Designing a minibinder against a bacterial PIN domain protein

The target, a bacterial PIN domain-containing protein: MKKVYLDTNILLDYFNSERAYHNEARQLVYYLLTNNIQIVFSEDMISTLVYILKKTNIDMMQFYNYLSKITLDPKILICSFSGSVIRSACQMCQSYNDDFEDYLQYFCAEKENCCAIYSMDKKFPNLKIPVKRYGEIDI

The starting binder, 90 residues long: KKKFTEEQLQRIFDKLEEGNPDGEFGKFPKNLKDLLRKVVDNYNDPENEMTEEDRETAQSILVFLQTDVTGFGDDEEVEKILDRIEEAVQ

In silico complex, binder last:
């Protein structure tokens, strides 16, 4: 089964209907699920989702219910950073002046053997795993 | 045991179309609609078979649909229909 990593902003776009790319994120998620592609994201992004979504008008009790169900979903893989992911991100940041969180996400995607990463961030690390934007469906 | 009606399924499809950007993922929402129809048809008549892979995919999609199509519960009727479909796919 192919695996695709979604960066934090893809998930924020999906869960917050006020975001400009909400519809694109919806289309991407449903495309991946209906094409038997496993969705990967990092465990750390869940706390970020909760923190940001609490500041919106959504029903957080309902969100917690759905989040709990997602953790049982075999189509969803939540990646823990681990020592090796953190070490790799540290090494890259010692050599390059790039975002530490982006490297954490990249090496999570690498650890899980993702064939693509979805991110709208033009500065996301451009290494072995191809970085795709909304609408790019050659997976 | 009440059968799902076409009107109930169409209300979900109408909600999907409200947010459907033109064309980019060609099979969406058709693939999604086709899968939801398989769940409903199987529930209404078990002779309409559904694979275990289709069942797993439907379970995943319904969790995401419930956070999406109803805007976290802003359409009570669609939410009730989705809840019934989620139960049917278990």
């Amino acid at each position: 089964m192919k695996k695709v990593y979604l960066d934090t902003n893809i998930l924020l776009d999906y869960f917050n209907s006020e975001r400009a790319y909400h519809n694109e994120a919806r289309q991407l998620v449903y495309y991946l699920l209906t094409n038997n592609i496993q969705i990967v994201f990092s465990e750390d992004m869940i706390s970020t989702l909760v923190y940001i979504l609490k500041k919106t008008n959504i029903d957080m009790m309902q969100f917690y219910n759905y989040l709990s169900k997602i953790t049982l979903d075999p189509k969803i893989l939540i990646c823990s950073f681990s020592g090796s992911v953190i070490r790799s991100a540290c090494q890259m940041c010692q050599s390059y002046n790039d975002d530490f969180e982006d490297y954490l996400q990249y090496f999570c995607a690498e650890k899980e053997n993702c064939c693509a990463i979805y991110s709208m961030d033009k500065k996301f690390p451009n290494l072995k795993i191809p970085v795709k934007r909304y609408g790019e469906i050659d997976i | 045991k009440k059968k799902f009606t076409e009107e109930q399924l169409q209300r979900i499809f109408d909600k999907l179309e409200e947010g459907n950007p033109d064309g980019e993922f060609g099979k969406f929402p058709k693939n999604l609609k086709d899968l939801l129809r398989k769940v409903v048809d199987n529930y209404n008549d078990p002779e309409n078979e559904m694979t275990e892979e289709d069942r797993e995919t439907a379970q995943s999609i319904l969790v995401f649909l419930q956070t999406d199509v109803t805007g976290f519960g802003d359409d009570e009727e669609v939410e009730k229909i989705l809840d019934r479909i989620e139960e049917a796919v278990q």

The site on the target was mostly helical. It offered aromatic and aliphatic side chains, including Tyr14, Phe15, Tyr30, Leu33, Phe63 and Tyr66, among polar ones such as Arg26, Gln27, Lys69, Asp73 and Lys75. The binder met it mainly through helix 3, helix 2 and the loop preceding helix 2.

All structures and changes in binding described here were predicted, not measured. Each round introduced mutations into the running best, initially the starting binder, and they were carried forward only if predicted binding improved.

Round 1. The mutations were Lys27Ile, Ser60Asn, Phe64Tyr and Phe72Ser. In binder helix 3, Ser60 had hydrogen-bonded to target Asp73, and Phe64 had nestled among target Tyr14, Val29, Leu33, Ile70 and Ile76; the other two lacked steady contacts. The variant was predicted to engage the target less tightly than the running best. It could not be placed reliably, but burying a hydroxyl at position 64 may have been costly.

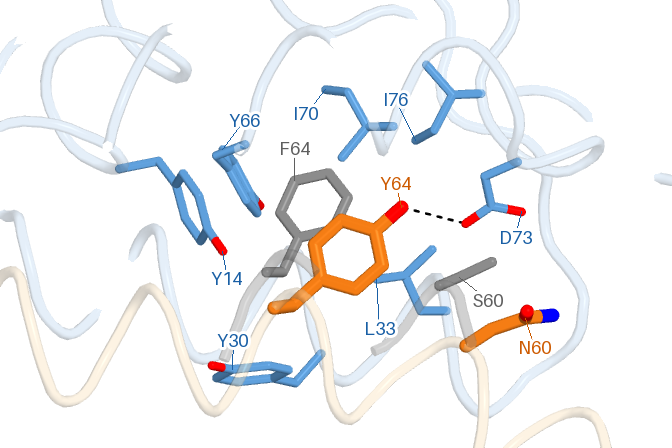
Phe64Tyr and Ser60Asn, with old side chains gray, new ones orange, and target residues, including Tyr14, Leu33 and Asp73, blue. These views use one predicted model apiece and draw its polar contacts as dashes; a bond that most other predictions lack is treated as absent in the text.

Round 2. Leu16Lys and Thr57Ile accompanied Phe64Tyr. Binder Leu16, in helix 1, had grazed target Arg26, Thr57 had rested against target Lys75, and Phe64 had occupied its hydrophobic patch. The computed verdict for binding was a large impairment. No dependable pose emerged. Both Tyr64 variants had now failed, casting suspicion on the hydroxyl without isolating it.

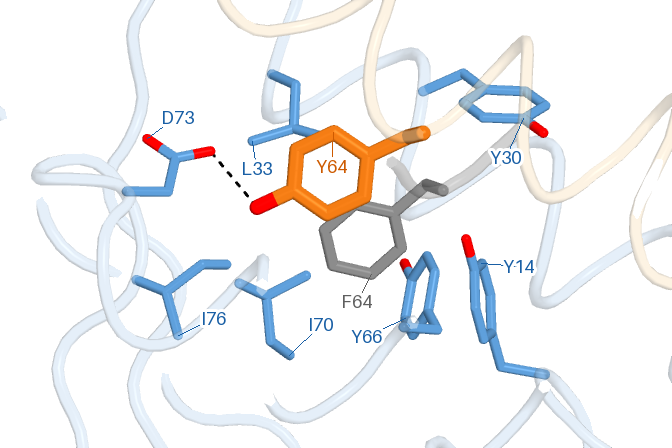
Phe64Tyr among target Tyr14, Tyr30, Leu33, Ile70 and Ile76.

Round 3. Phe28Ile, Phe64Leu and Asp68Glu came together. Binder Phe28, in helix 2, had touched target Gln27 and Tyr30, Phe64 had filled its patch, and Asp68 had bonded to target Arg26 and Tyr30. Modelled binding moved neither clearly up nor down. The pose shifted: Ile28 made only glancing contact, Leu64 met target Tyr14 and Tyr66, and Glu68 added a hydrogen bond to target Tyr14. Gains and losses may have cancelled.

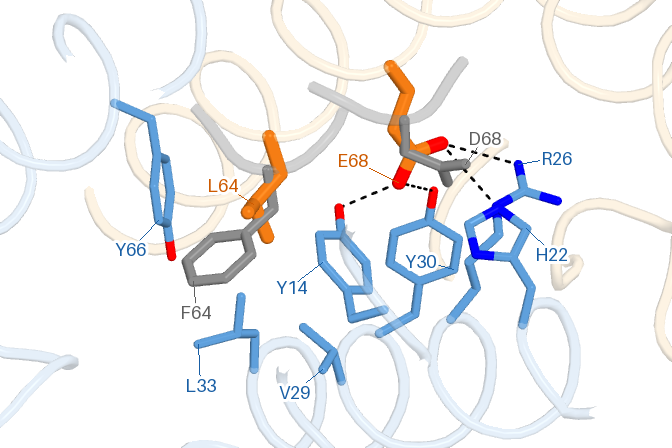
Phe64Leu and Asp68Glu with target Tyr14, Arg26, Tyr30 and Tyr66.

Round 4. The mutations were Phe25His, Phe28Glu, Ser60Arg and Thr67Met. Binder loop residue Phe25 had lain against target Gln27, Leu28, Tyr31, Gly135 and Ile137; Phe28, Ser60 and Thr67 had contacted target Tyr30, Asp73 and Tyr66, respectively. The prediction called binding weakened relative to the running best. His25 held no steady contact, while Met67 reached target Phe15. Glu28 and Arg60 formed salt bridges with target Arg26 and Asp73, but Arg60 also approached target Lys75. Lost aromatic packing and charge repulsion probably outweighed the gains.

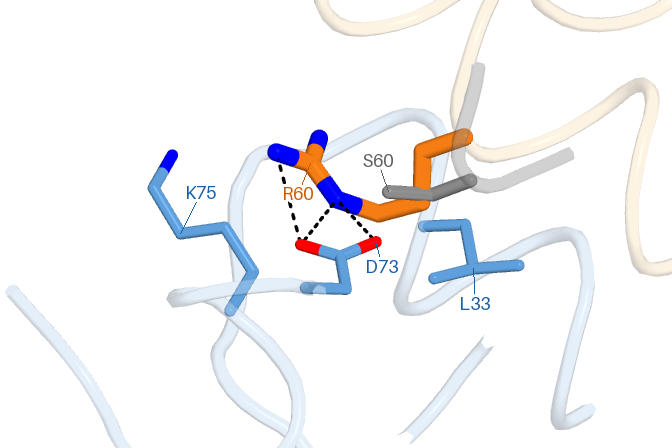
Ser60Arg beside target Leu33, Asp73 and Lys75.

Round 5. Glu24Asp was paired with Ile61Gln. Binder Glu24, in the loop, had touched target Gly135, and Ile61, in helix 3, target Leu33. This binder was expected to hold the target far less tightly than the running best. Its placement was uncertain, though a polar amide would plausibly suit the target leucine poorly.

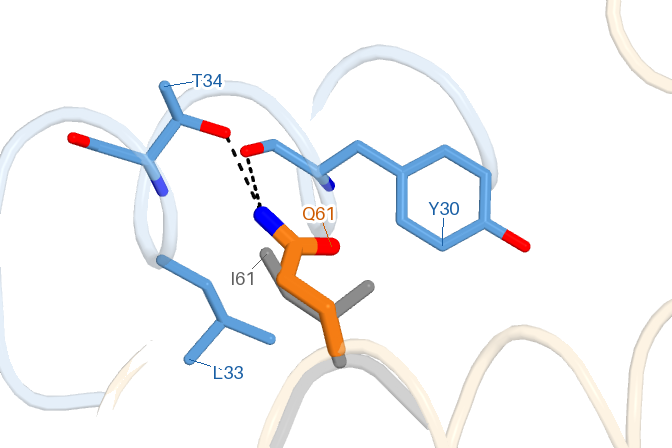
Ile61Gln near target Tyr30, Leu33 and Thr34.

Round 6. Phe25Arg, Glu53Gln, Ile61Trp and Gln66Trp were combined. Binder Phe25 had covered the patch around target Tyr31, Glu53 had hydrogen-bonded to target Asn36, Ile61 had met target Leu33, and Gln66 had brushed target Lys69. The predicted verdict was severely impaired binding. Without a trustworthy pose, charge at position 25 and bulk at 61 remained only possible causes.

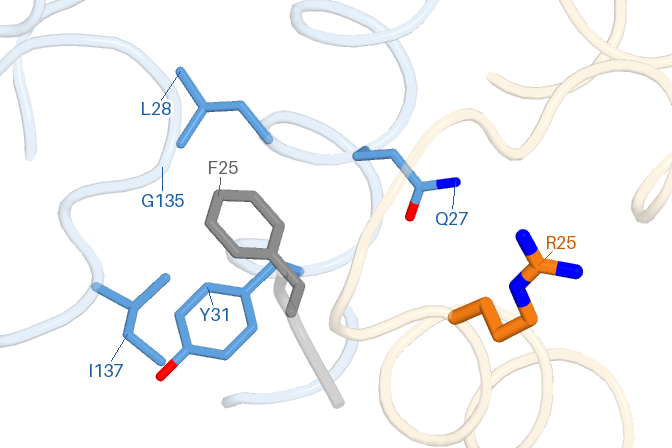
Phe25Arg, laid onto the earlier design's pose, with target Gln27, Leu28, Tyr31 and Ile137.

Round 7. Thr67Phe, Asp68Glu and Thr70Ser all lay in binder helix 3. Thr67 had touched target Tyr66, Asp68 had bonded to target Arg26 and Tyr30, and Thr70 had no steady partner. Per the model, binding moved upward, and this variant became the running best. Phe67 reached target Phe15, Ile58, Gln62, Phe63 and Tyr66. Glu68 kept the old bonds and added one to target Tyr14, while Ser70 met target Gln62. Filling an aromatic hollow and lengthening the acid probably helped, though neither was tested alone.

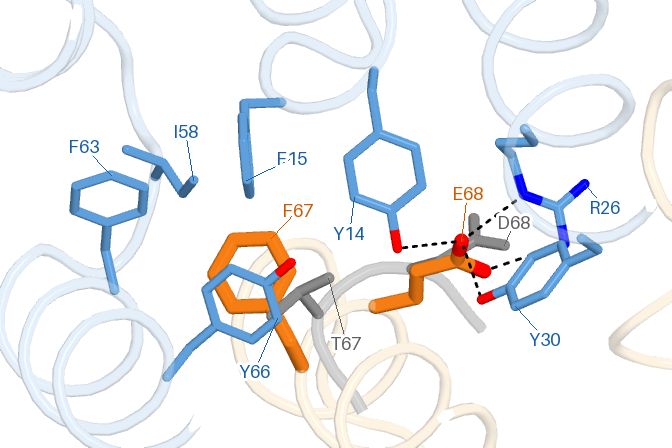
Asp68Glu and Thr67Phe with target Tyr14, Phe15, Arg26, Tyr30, Phe63 and Tyr66.

Round 8. The mutations were Arg11Lys, Leu16Ile, Phe28Ile and Gly71Asn. Binder Arg11 had lacked a steady partner, Leu16 had grazed target Arg26, Phe28 had touched target Gln27 and Tyr30, and Gly71 had skimmed target Ile58 and Asp59. The computed call was improved binding, and all four were kept. Lys11 stayed uninvolved, Ile28 lay against target Tyr30 and Tyr31, and Asn71 hydrogen-bonded to the backbone of target Asp59. Binder Lys15, Ile16 and Glu18 gained backbone hydrogen bonds with target Arg26, suggesting that the end of helix 1 sat more snugly.

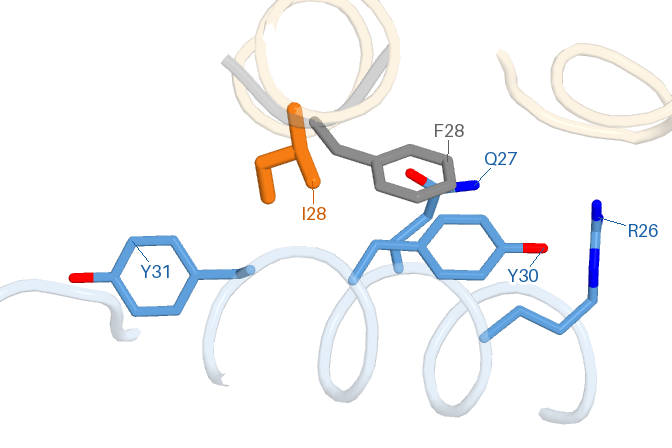
Phe28Ile beside target Arg26, Gln27, Tyr30 and Tyr31.

Round 9. Glu24Ile, Phe67Ala and Ser70Asn were introduced. Binder Glu24 had brushed target Ile137, Phe67 had sat among target Tyr14, Phe15, Phe63 and Tyr66, and Ser70 had touched target Gln62. The variant was predicted to bind far less tightly than the running best. Ala67 retained only target Tyr66. Ile24 found new packing and Asn70 hydrogen-bonded to target Tyr66, but these apparently could not replace the ring.

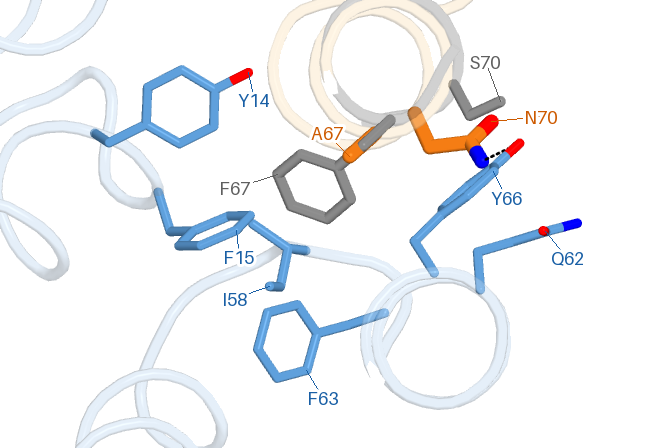
Phe67Ala and Ser70Asn with target Phe15, Gln62, Phe63 and Tyr66.

Round 10. Ile28Val accompanied Glu68Phe. Binder Ile28 had contacted target Tyr30 and Tyr31, and Glu68 had linked target Tyr14, Arg26 and Tyr30. The modelled verdict for binding was impairment. Val28 lost steady contact, while Phe68 leaned on target His22 and Arg26 without the salt bridge or hydrogen bonds. Either shorter reach or lost polar bonding could have been responsible.

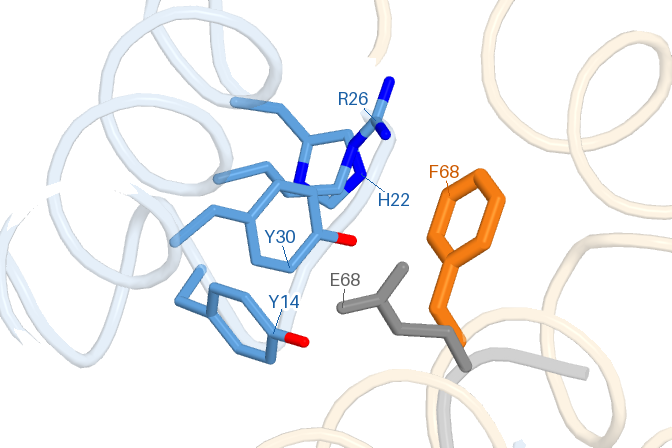
Glu68Phe among target Tyr14, His22, Arg26 and Tyr30.

Round 11. The mutations were Ile16Leu, Thr57Ser and Gln66Lys. Binder Ile16 had made a backbone hydrogen bond with target Arg26, Thr57 had skimmed target Leu33, Thr34 and Lys75, and Gln66 had no lasting contact. Predicted binding stayed about level with the running best. Leu16 preserved its bond, Ser57 hydrogen-bonded to the backbone of target Leu33, and Lys66 neared the like-charged target Lys69. The effects were presumably small or offsetting.

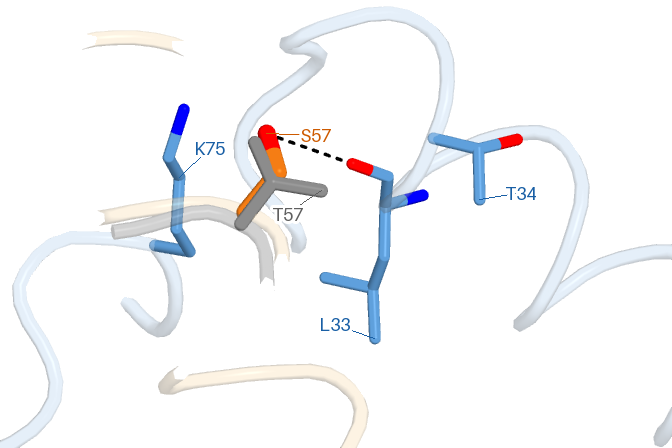
Thr57Ser near target Leu33, Thr34 and Lys75.

Round 12. Phe67Ser was paired with Asn71Glu. Binder Phe67 had filled the aromatic hollow, and Asn71 had bonded to target Asp59. The prediction called binding greatly weakened. Ser67 touched only target Tyr66, while Glu71 turned to target Ser17 and Ile58. As in round 9, an emptied hollow was a likely cause.

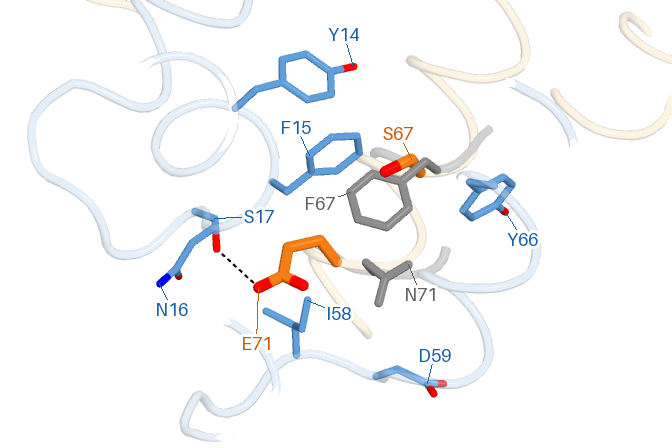
Phe67Ser and Asn71Glu with target Phe15, Ser17, Ile58, Asp59 and Tyr66.

Round 13. Glu18His, Gly19Ser and Phe67Asn came together. Binder loop residues Glu18 and Gly19 had made backbone hydrogen bonds with target Arg26 and Asn23, respectively, and Phe67 had occupied the hollow. This binder was modelled to engage far less tightly than the running best. Both loop positions lost steady contact, and Asn67 reached target Phe15 and Tyr66 but not Tyr14 or Phe63. A small amide seemed a poor substitute for the ring, although the loop may have shared the blame.

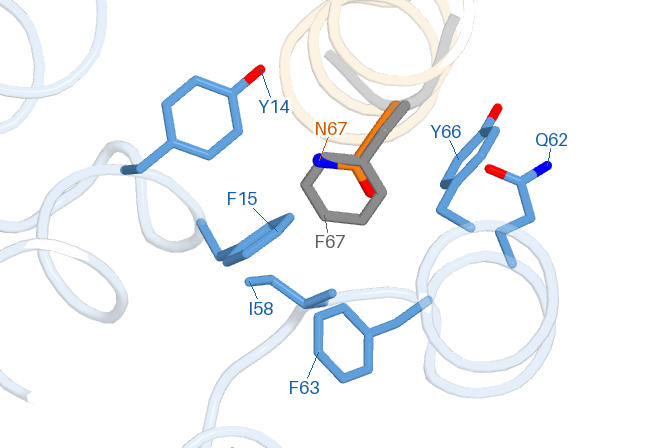
Phe67Asn among target Tyr14, Phe15, Phe63 and Tyr66.

Round 14. Asn20Asp, in the loop, and Pro29Gln, in helix 2, replaced binder residues that had both touched target Gln27. The computed verdict for binding was improvement, and the pair was carried forward. Asp20 had no steady partner, whereas Gln29 hydrogen-bonded to target Gln27. Binder Ile16 gained a backbone bond with that glutamine and contact with target Tyr30. An amide offers bonding that the proline side chain cannot, which may explain the gain, though Asp20 could have acted indirectly.

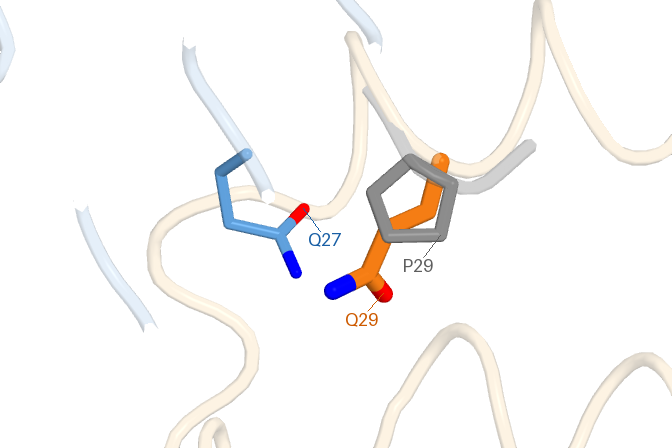
Pro29Gln beside target Gln27.

Round 15. The mutations were Gln29Val, Asn71Gly and Glu77Ala. Binder Gln29 and Asn71 had hydrogen-bonded to target Gln27 and Asp59; Glu77, in helix 4, had no steady contact. Modelled binding moved downward. Val29 only grazed target Gln27, Gly71 skimmed target Ile58, and Ala77 remained uninvolved. Removing the amides probably accounted for the decline.

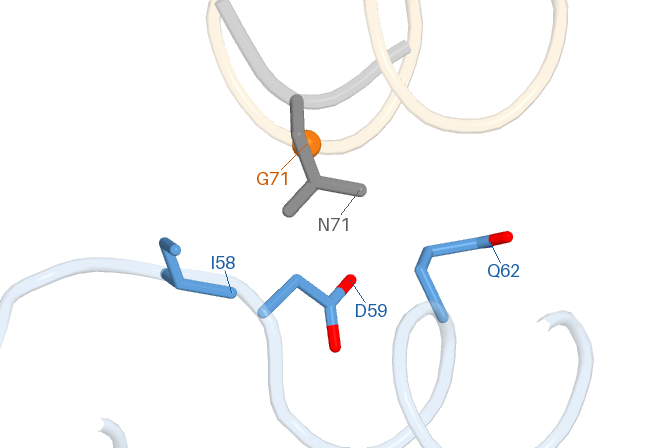
Asn71Gly near target Ile58, Asp59 and Gln62.

Round 16. Gln29Asp and Ser60Ala replaced the binder's hydrogen-bond partners for target Gln27 and Asp73. The predicted call was much weaker binding than the running best. Asp29 scarcely reached target Gln27, and Ala60 rested against target Leu33 and Lys75. Both bonds were gone, and either loss may have mattered.

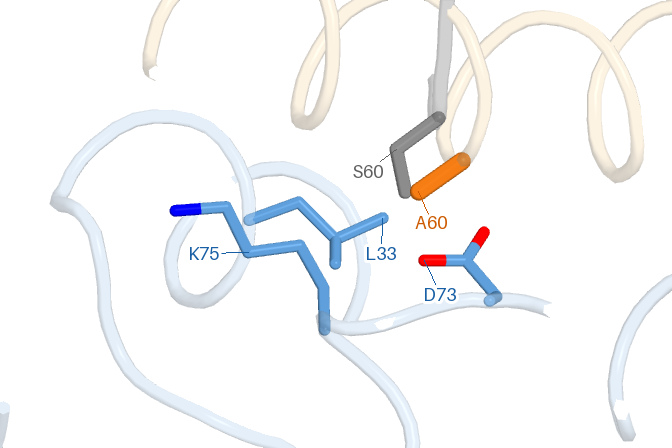
Ser60Ala with target Leu33, Asp73 and Lys75.

Round 17. Ile61Ser, Glu68Asp and Asn71Lys altered binder helix 3. Ile61 had lain against target Tyr30 and Leu33, Glu68 had linked target Tyr14, Arg26 and Tyr30, and Asn71 had bonded to target Asp59. The variant was expected to bind far less tightly than the running best. Ser61 made only faint contacts, Asp68 no longer reached target Tyr14, and Lys71 bonded to target His22 instead. Lost hydrophobic packing plausibly compounded the shorter acid's reduced reach.

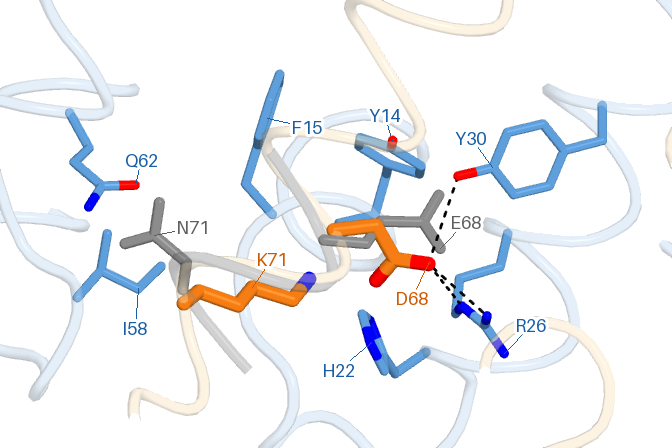
Glu68Asp and Asn71Lys with target Tyr14, His22, Arg26 and Tyr30.

Round 18. Lys11Arg, Ile16Leu and Ile28Phe restored starting residues. Binder Lys11 had lacked steady contact, Ile16 had engaged target Arg26, Gln27 and Tyr30, and Ile28 had touched target Tyr30, Tyr31 and Ile137. Per the model, binding moved sharply downward. Arg11 stayed uninvolved, Leu16 merely brushed target Arg26, Phe28 met target Gln27 and Tyr31, and hydrogen bonds from binder Lys15, Glu18 and Gln29 vanished. Since Leu16 had been tolerated in round 11, the bulkier Phe28 was the likelier cause, although the background differed.

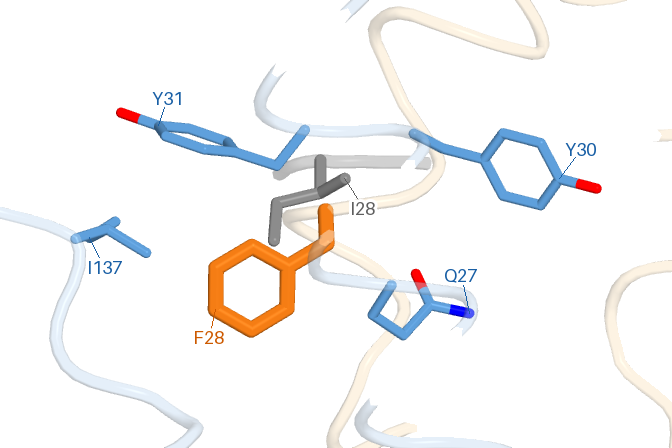
Ile28Phe beside target Gln27, Tyr30, Tyr31 and Ile137.

The overall best came from round 14 and was predicted to bind far better than the starting binder. It carried Arg11Lys, Leu16Ile, Asn20Asp, Phe28Ile, Pro29Gln, Thr67Phe, Asp68Glu, Thr70Ser and Gly71Asn.

The final sequence: KKKFTEEQLQKIFDKIEEGDPDGEFGKIQKNLKDLLRKVVDNYNDPENEMTEEDRETAQSILVFLQFEVSNFGDDEEVEKILDRIEEAVQ

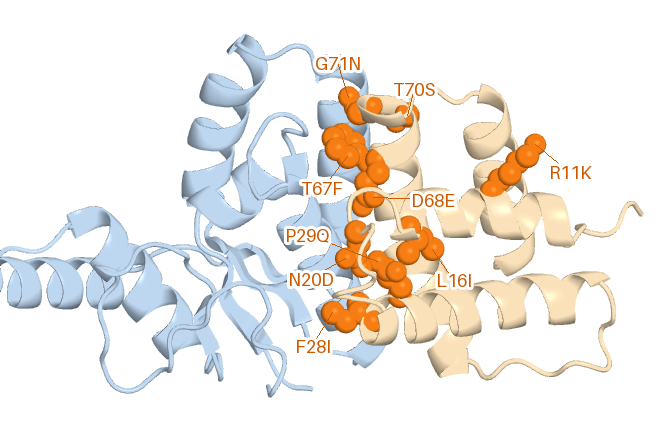
The whole final complex, with the target pale blue, the binder pale orange, and side chains that differ from the start as orange spheres.

The predictions favored a hydrophobic face on binder helix 3: Ile61 against target Tyr30 and Leu33, Phe64 in the patch around target Val29 and Ile76, and Phe67 among target Tyr14, Phe15, Phe63 and Tyr66. Around that face they favored polar side chains of suitable reach: Ser60 for target Asp73, Glu68 for target Tyr14, Arg26 and Tyr30, and Asn71 for the backbone of target Asp59. On helix 2 they preferred a branched isoleucine at 28 and a glutamine at 29 to pair with target Gln27, with binder residues 15, 16 and 18 close enough for backbone bonds to target Arg26.

Predicted binding fell in variants with small or polar replacements for binder Phe67, tyrosine at 64, polar or oversized residues at 61, histidine or arginine at 25, or changes that broke the hydrogen bonds at 29, 60, 68 and 71. Because mutations always came in groups, these preferences were inferences, best supported where a pattern recurred, as it did for the aromatic ring at position 67.